# Design review: a nanobody against a bacterial DUF2188 domain-containing protein

The target is a bacterial DUF2188 domain-containing protein, with this sequence: MEIVEIHSRDFWFKIVEFLQQNWALINVDESHKATIYFISDTSKVFDKITYSSKDEARNALRRNGFRRFAEDKEAQKFIDPPRPPYKIGNHPNGPRSSSGKFWLS

Starting nanobody, numbered sequentially along the chain: EVQLVESGGGLVQTGDSLRLSCAASGSVSISNNTAWFRQAPGKQRELVARVLVSGRINYADFAKVRFTISRDTAKQTVYLQMSSLRPEDTAVYYCAVYEDLVKYWGQGTQVTVSS

Co-folded model of the target and the binder:
């Protein structure tokens, strides 16, 4: 499986159900574009979305119900972010969108 | 095709203990997020206990003292040790595994606790 290189560890998360958290990391490139990588609990990258800046990416995450993990002390007691390496997911139904069909750009 | 099989349920008395087992086979691995749920007649399915990929364990409040979840990755089996059973624990117990964005459920095993 192809490894996705993501250097940030400032996780964002959304609890989808008891057994599923959707995680996200923002990677900023040299031209200041920010790609949100969506990561499963098993460290598989299942979606990505690119925004013009880190601030735009953060706003999109908040708009879609993601919270920063470092800021949620209660979540830190019950869940743990996925560990590297992060790999392109091999899913029987193919890649899915980051939070379902209702992503608000 | 059956991927998760629960066993160990039965009829017991109040105060008894039981150990439930959930054997995973084929492409399903209990090294993923794994949980026990239960469903009593006329009630919604509720979490009993879960073990995450990290190894972190969470229990529902009613289970914290009396139940223990564990897993044996070599045997691909997850366990629920139940002690001090009460009639309120009567339910079908299901194991579930979340793998690659897909949830797998077992068929369930009945636990009945009489007075």
């Amino acid at each position: 499986m192809e490894i996705v290189e993501i250097h940030s560890r400032d996780f964002w998360f959304k609890i989808v159900e008891f057994l599923q958290q959707n995680w996200a990391l923002i990677n900023v490139d040299e031209s200041h574009k920010a790609t949100i990588y969506f990561i499963s609990d098993t460290s598989k990258v299942f979606d990505k979305i690119t925004y013009s800046s880190k601030d735009e990416a953060r706003n999109a995450l908040r708009r879609n119900g993601f919270r920063r993990f470092a800021e949620d002390k209660e979540a830190q007691k019950f869940i743990d972010p996925p560990r590297p390496p992060y790999k392109i997911g091999n899913h029987p139904n193919g890649p899915r969108s980051s939070s379902g069909k209702f992503w608000l750009s | 095709e059956v991927q998760l099989v629960e066993s160990g349920g039965g009829l017991v008395q109040t105060g008894d203990s039981l150990r439930l087992s959930c054997a995973a086979s084929g492409s399903v691995s209990i090294s993923n997020n794994t949980a026990w749920f239960r469903q009593a007649p006329g009630k919604q399915r509720e979490l009993v206990a879960r073990v995450l990929v990290s190894g972190r364990i969470n229990y529902a409040d009613f289970a914290k003292v009396r139940f223990t979840i564990s897993r044996d990755t070599a045997k691909q089996t997850v366990y629920l040790q139940m002690s001090s059973l009460r009639p309120e624990d009567t339910a079908v117990y299901y194991c579930a595994v979340y793998e690659d964005l897909v949830k797998y459920w077992g068929q369930g095993t009945q636990v009945t606790v009489s007075s």

All structures and binding effects described here are predicted by computation; none is measured.

1. With S54D+L101K, the starting nanobody is expected to become a much weaker binder, and the model finds no reliable pose. Originally, S54 in CDR2 hydrogen-bonds to target D80, and L101 in CDR3 rests against target F46 and H91. An aspartate could repel D80, while lysine may suit the aromatic patch poorly. The starting design remains the current lead.

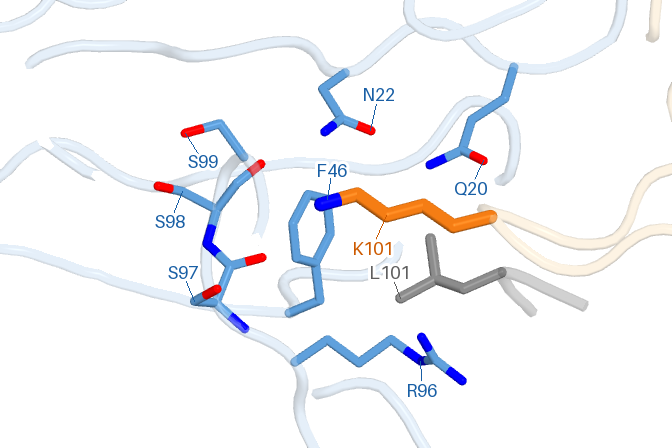
L101K overlaid on the earlier pose near target Q20, N22 and F46, with old side chains gray, new ones orange and target residues blue throughout the close-ups. The close-ups each come from a single predicted structure, whose polar contacts are dashed; the text follows the consensus of the predictions, so the two can differ.

2. L52W+L101F gives a better predicted binder and becomes the current lead. In CDR2, L52 reaches only target I79, whereas tryptophan spans I15, L19, Q21 and I79 and hydrogen-bonds to the F78 backbone. Binder F101 keeps the contact with target F46, though S54 lets go of target D80. Broader coverage of nonpolar surface plausibly helps, but the two substitutions are not separated.

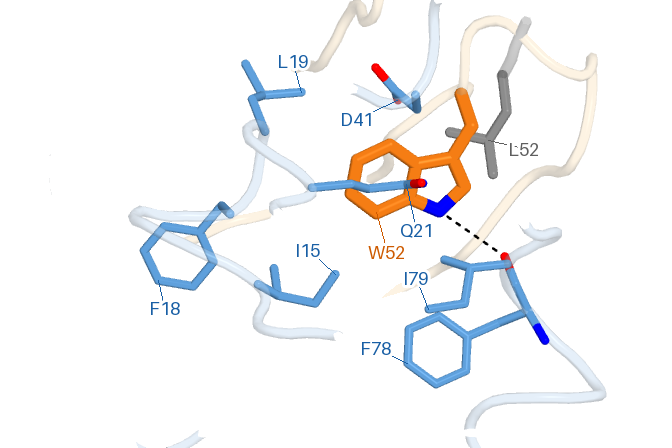
L52W among target I15, L19, Q21, F78 and I79.

3. The modelled interface deteriorates sharply with N58Y+Y98F, leaving no dependable pose. In the current lead, CDR2 residue N58 lies against target F78, and CDR3 residue Y98 contacts target L19 and hydrogen-bonds to Q20. Phenylalanine lacks the hydroxyl for such a bond, and tyrosine may be too bulky at 58.

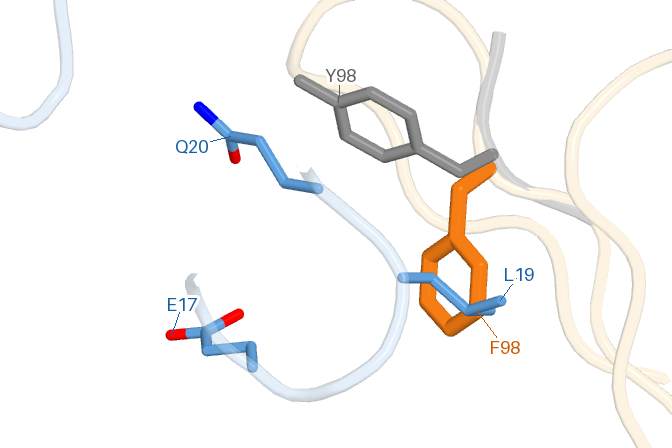
Y98F overlaid on the earlier pose, with target E17, L19 and Q20.

4. R56K+F101L is a far poorer predicted binder. At CDR2 position 56, lysine retains the salt bridge to target D80 but loses arginine's hydrogen bond to the target K77 backbone. Leucine at 101 contacts target N93 instead of F46. Either loss could matter, and preserving charge and hydrophobicity is apparently not enough.

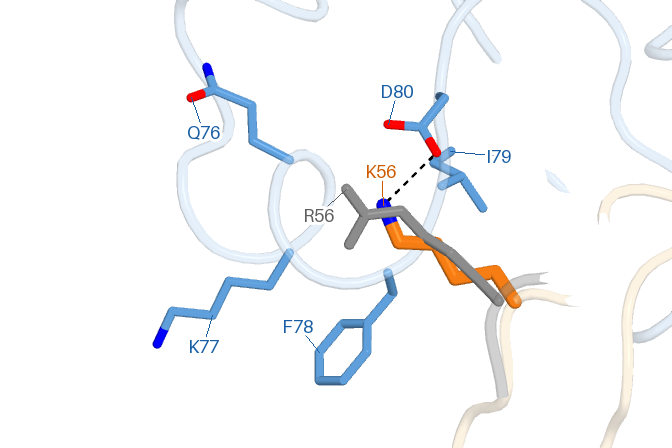
R56K beside target K77, F78, I79 and D80.

5. The modelled interface improves with I30V+K103T, and both substitutions are carried forward. CDR1 position 30 has no stable target contact before or after. In CDR3, K103 gives up a salt bridge and a backbone hydrogen bond with target E17, and threonine only grazes L19. Meanwhile, binder N33 and R50 gain packing against target L19, and F101 against Q20. The shorter side chain may let the surfaces settle together.

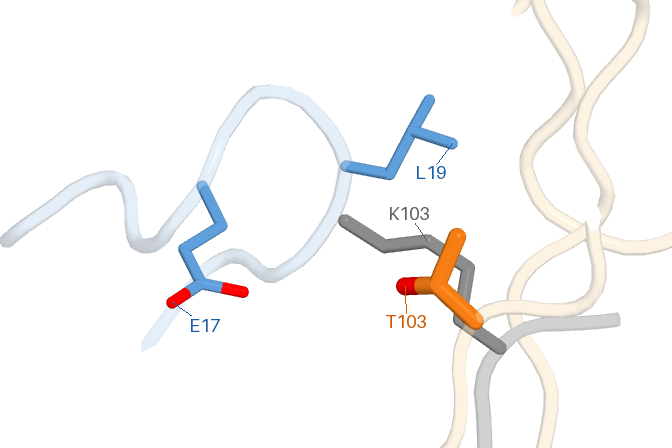
K103T near target E17 and L19.

6. W52L+V102E is expected to be a weaker binder than the current lead. Leucine keeps target I79 but surrenders tryptophan's contacts with I15, L19 and Q21. Binder S54 regains target D80, while V53 and N58 lose contacts. CDR3 position 102 has no lasting contact as either residue, so reduced packing in CDR2 is a plausible cause.

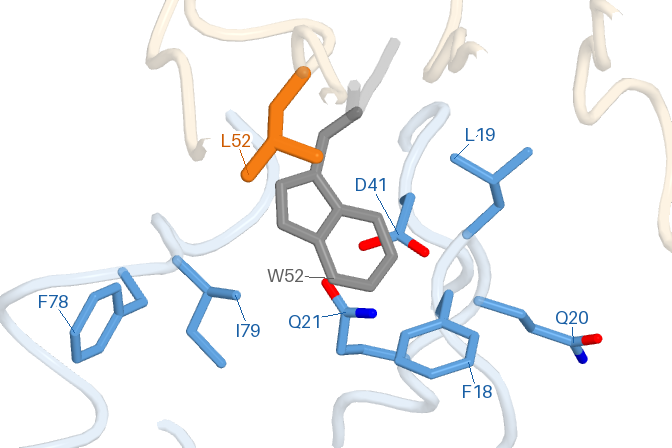
W52L with target L19, Q21, F78 and I79.

7. Y98S+V102E yields a poorer predicted binder. Serine still meets target L19 but loses tyrosine's packing and hydrogen bond with Q20, and E102 merely brushes target N93. Framework residue L47 also leaves target F18. The cost could come from those losses or from the added charge.

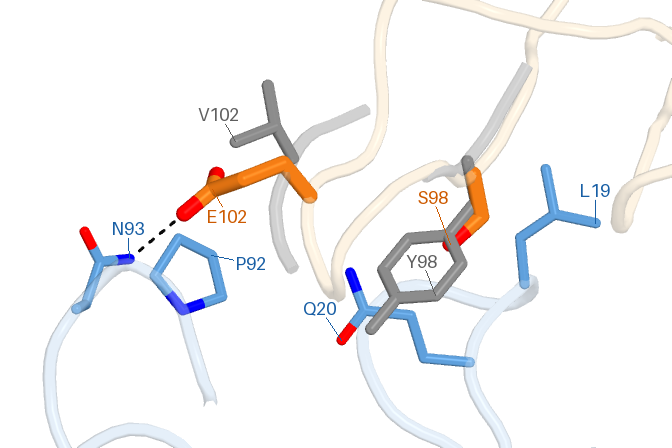
Y98S+V102E near target L19, Q20, P92 and N93.

8. R50A+Y98F is expected to bind far more weakly and has no trustworthy pose. In the current lead, R50 of CDR2 hydrogen-bonds to the target F18 backbone and lies against L19; alanine has neither the reach nor the hydrogen-bond donors. Y98F again removes the hydroxyl available to target Q20, so the responsibility cannot be assigned.

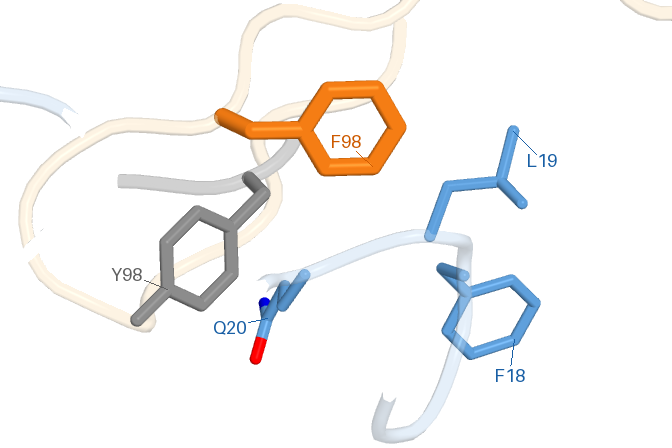
Y98F beside target F18, L19 and Q20.

9. With N33L+F101V, the modelled interface deteriorates severely and no convincing pose remains. N33 in CDR1 hydrogen-bonds to both target D41 and the L19 backbone, which leucine's side chain cannot do. Valine is probably too short to cover target Q20, F46 and H91 as F101 does.

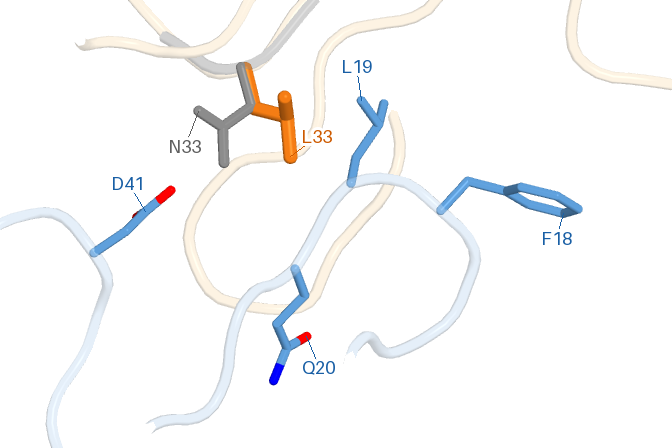
N33L overlaid on the earlier pose, with target L19, Q20 and D41.

10. W52Y+D100L makes a much poorer predicted binder, with its placement unresolved. Tyrosine may not reproduce the spread of W52 across target I15, L19, Q21 and I79. D100 in CDR3 has only a marginal contact with target K44 in the current lead, but leucine would replace a complementary charge with a nonpolar group.

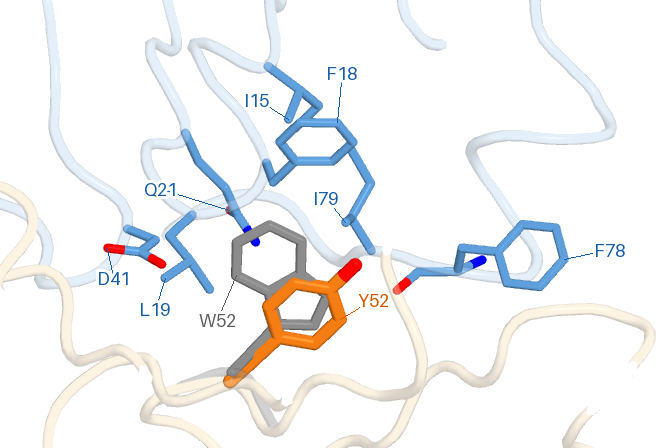
W52Y overlaid on the earlier pose, with target I15, L19, Q21 and I79.

11. Y98S+E99D is expected to be a stronger binder and takes over as the current lead. S98 again keeps target L19 and loses Q20, while CDR3 position 99 makes no persistent contact as either acid. Elsewhere, binder S54 recovers its hydrogen bond to target D80 and R56 gains one to the Q76 backbone, although some packing is lost. The contrast with design 7 shows that the partner substitution matters, but the local contacts do not explain why.

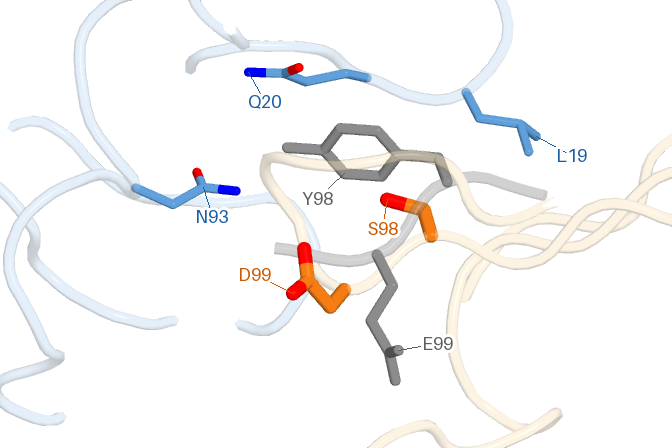
Y98S+E99D near target L19, Q20 and N93.

12. V53T+T103R is a much poorer predicted binder, and no pose can be assigned with confidence. In the current lead, V53 of CDR2 skims target D41 and T42, and T103 sits against target F18. Arginine could crowd that spot, although the lysine of earlier leads is accommodated, so the contacts leave the size of the drop unexplained.

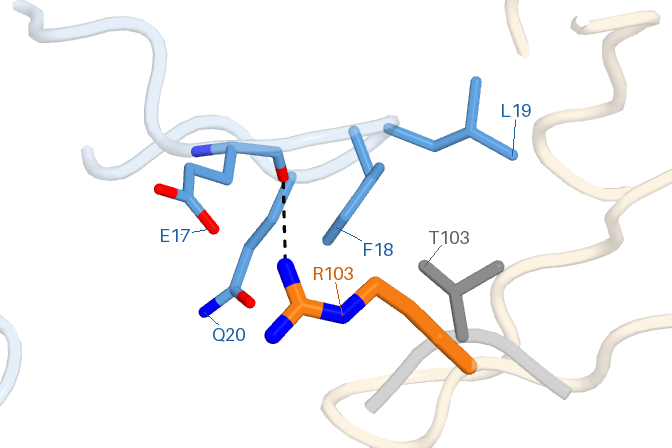
T103R with target E17, F18, L19 and Q20.

13. Applied to the current lead, W52L+V102E leaves predicted binding about unchanged and is not adopted. Leucine again contacts only target I79, giving up L19, Q21 and F78, and E102 grazes target Q20. This time binder L47 regains target F18 and S98 hydrogen-bonds to the L19 backbone. These gains may offset the lost packing, which would account for the difference from design 6.

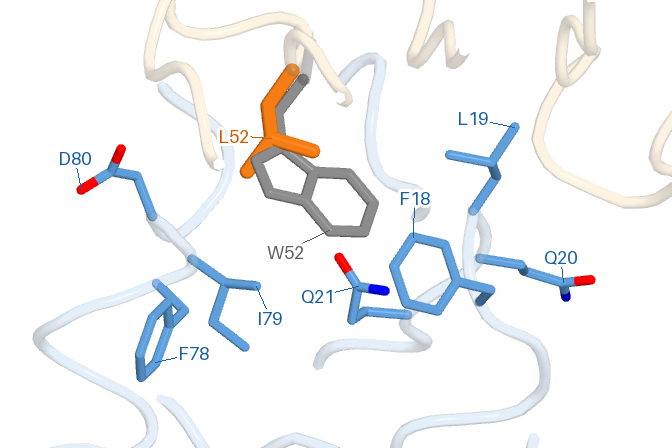
W52L near target L19, Q21, F78 and I79.

14. The modelled interface deteriorates greatly with A35V+S54N, despite several new contacts. Valine in CDR1 adds target F18 to alanine's contact with L19, and N54 hydrogen-bonds to the target F78 backbone as well as D80. However, binder N33 loses its packing and backbone hydrogen bond with target L19, and W52 loses its bond to F78. The larger side chains may displace more valuable interactions than they create.

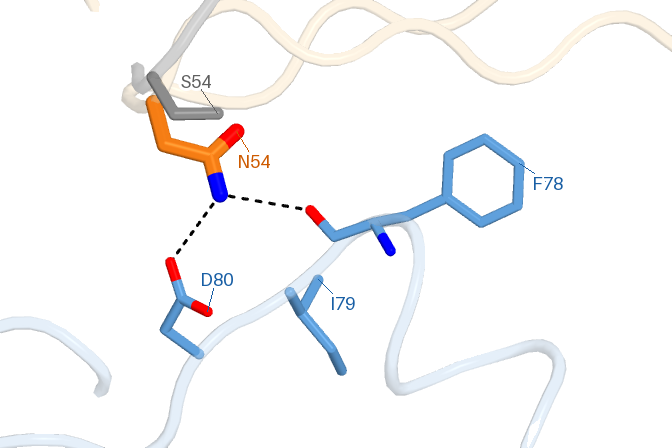
S54N with target F78, I79 and D80, the old binder overlaid on the new pose.

15. R50Q+D100E is expected to be a far weaker binder and lacks a credible pose. Glutamine may fall short of the target F18 backbone, L19 and F78, all reached by R50. In the current lead, D100 hydrogen-bonds to target S40 and T42 and forms a salt bridge with K44, close to the like-charged D41. Glutamate's extra carbon could upset that arrangement.

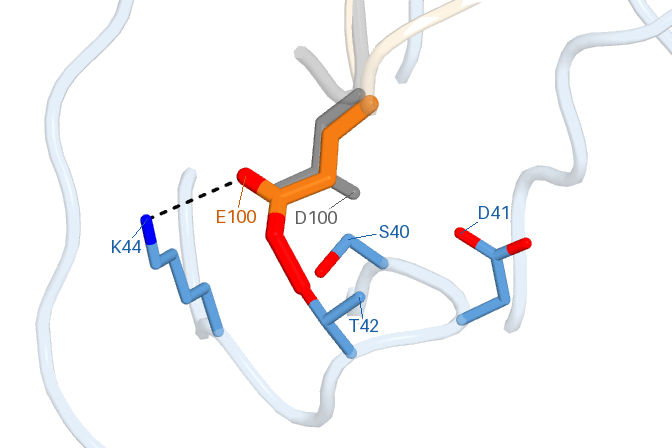
D100E among target S40, D41, T42 and K44.

16. For N33H+F101S, the modelled interface deteriorates heavily, with no secure pose. Histidine can hydrogen-bond, but its ring may not fit where N33 links target D41 and the L19 backbone. Serine removes the aromatic ring that now lies against target S40, F46 and P92.

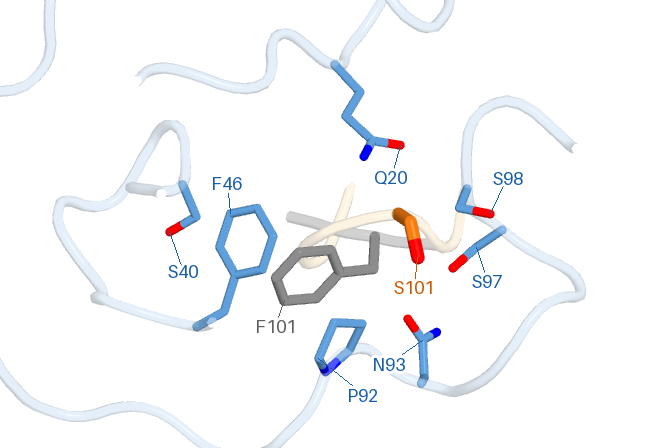
F101S overlaid on the earlier pose, with target S40, F46 and P92.

17. N33R+R50K is also a far poorer predicted binder without a reliable pose. Arginine at 33 could in principle pair with target D41, but is probably too long to preserve asparagine's bond to the L19 backbone. Lysine at 50 keeps the charge yet lacks the flat, branched end that may help R50 engage target F18, L19 and F78.

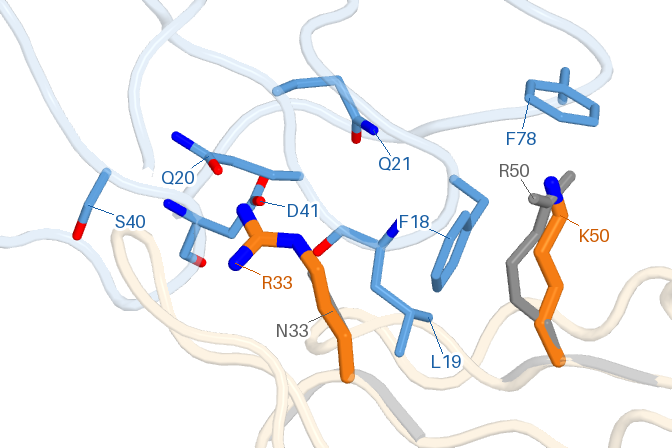
N33R+R50K overlaid on the earlier pose, with target F18, L19, D41 and F78.

Design 11 is the best overall, carrying I30V+L52W+Y98S+E99D+L101F+K103T. It is expected to be a much stronger binder than the starting nanobody, and its interface is modelled with confidence.

Its sequence is: EVQLVESGGGLVQTGDSLRLSCAASGSVSVSNNTAWFRQAPGKQRELVARVWVSGRINYADFAKVRFTISRDTAKQTVYLQMSSLRPEDTAVYYCAVSDDFVTYWGQGTQVTVSS

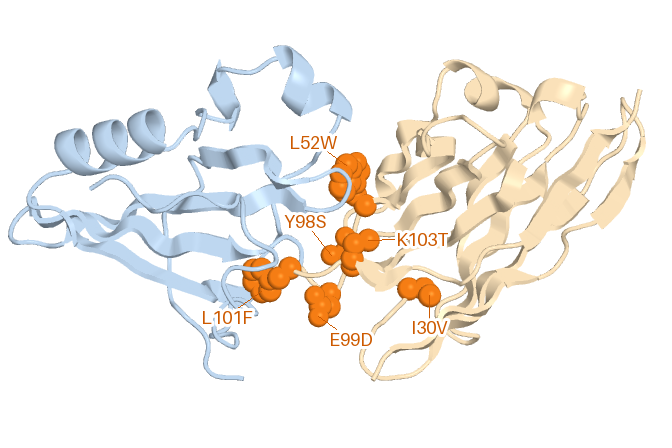
The final complex, with the target pale blue, the binder pale orange and side chains that differ from the start as orange spheres.

The predictions favor a binder that surrounds target F18 and L19, combining nonpolar packing with hydrogen bonds to their backbone. Binder N33 and R50 supply those bonds, while A35, F37, S98, T103 and W105 add packing. Target helix residues Q76 to F78 and the adjoining I79 and D80 are served by a broad aromatic at binder position 52, arginine at 56, and small polar residues at 54 and 58. Leucine can stand in for W52 in one background. In CDR3, the models favor a short acid at 100 for target S40, T42 and K44, and phenylalanine at 101 for target F46 and P92. Salt bridging to target E17 and hydrogen bonding to Q20 appear dispensable.

The predictions argue against replacing binder N33 or R50, shrinking F101, enlarging A35 and S54 together, or placing an acid opposite target D80. Even conservative substitutions such as R56K and D100E appear only in much poorer predicted binders. Because every design changes two residues, these preferences for individual positions remain inferences.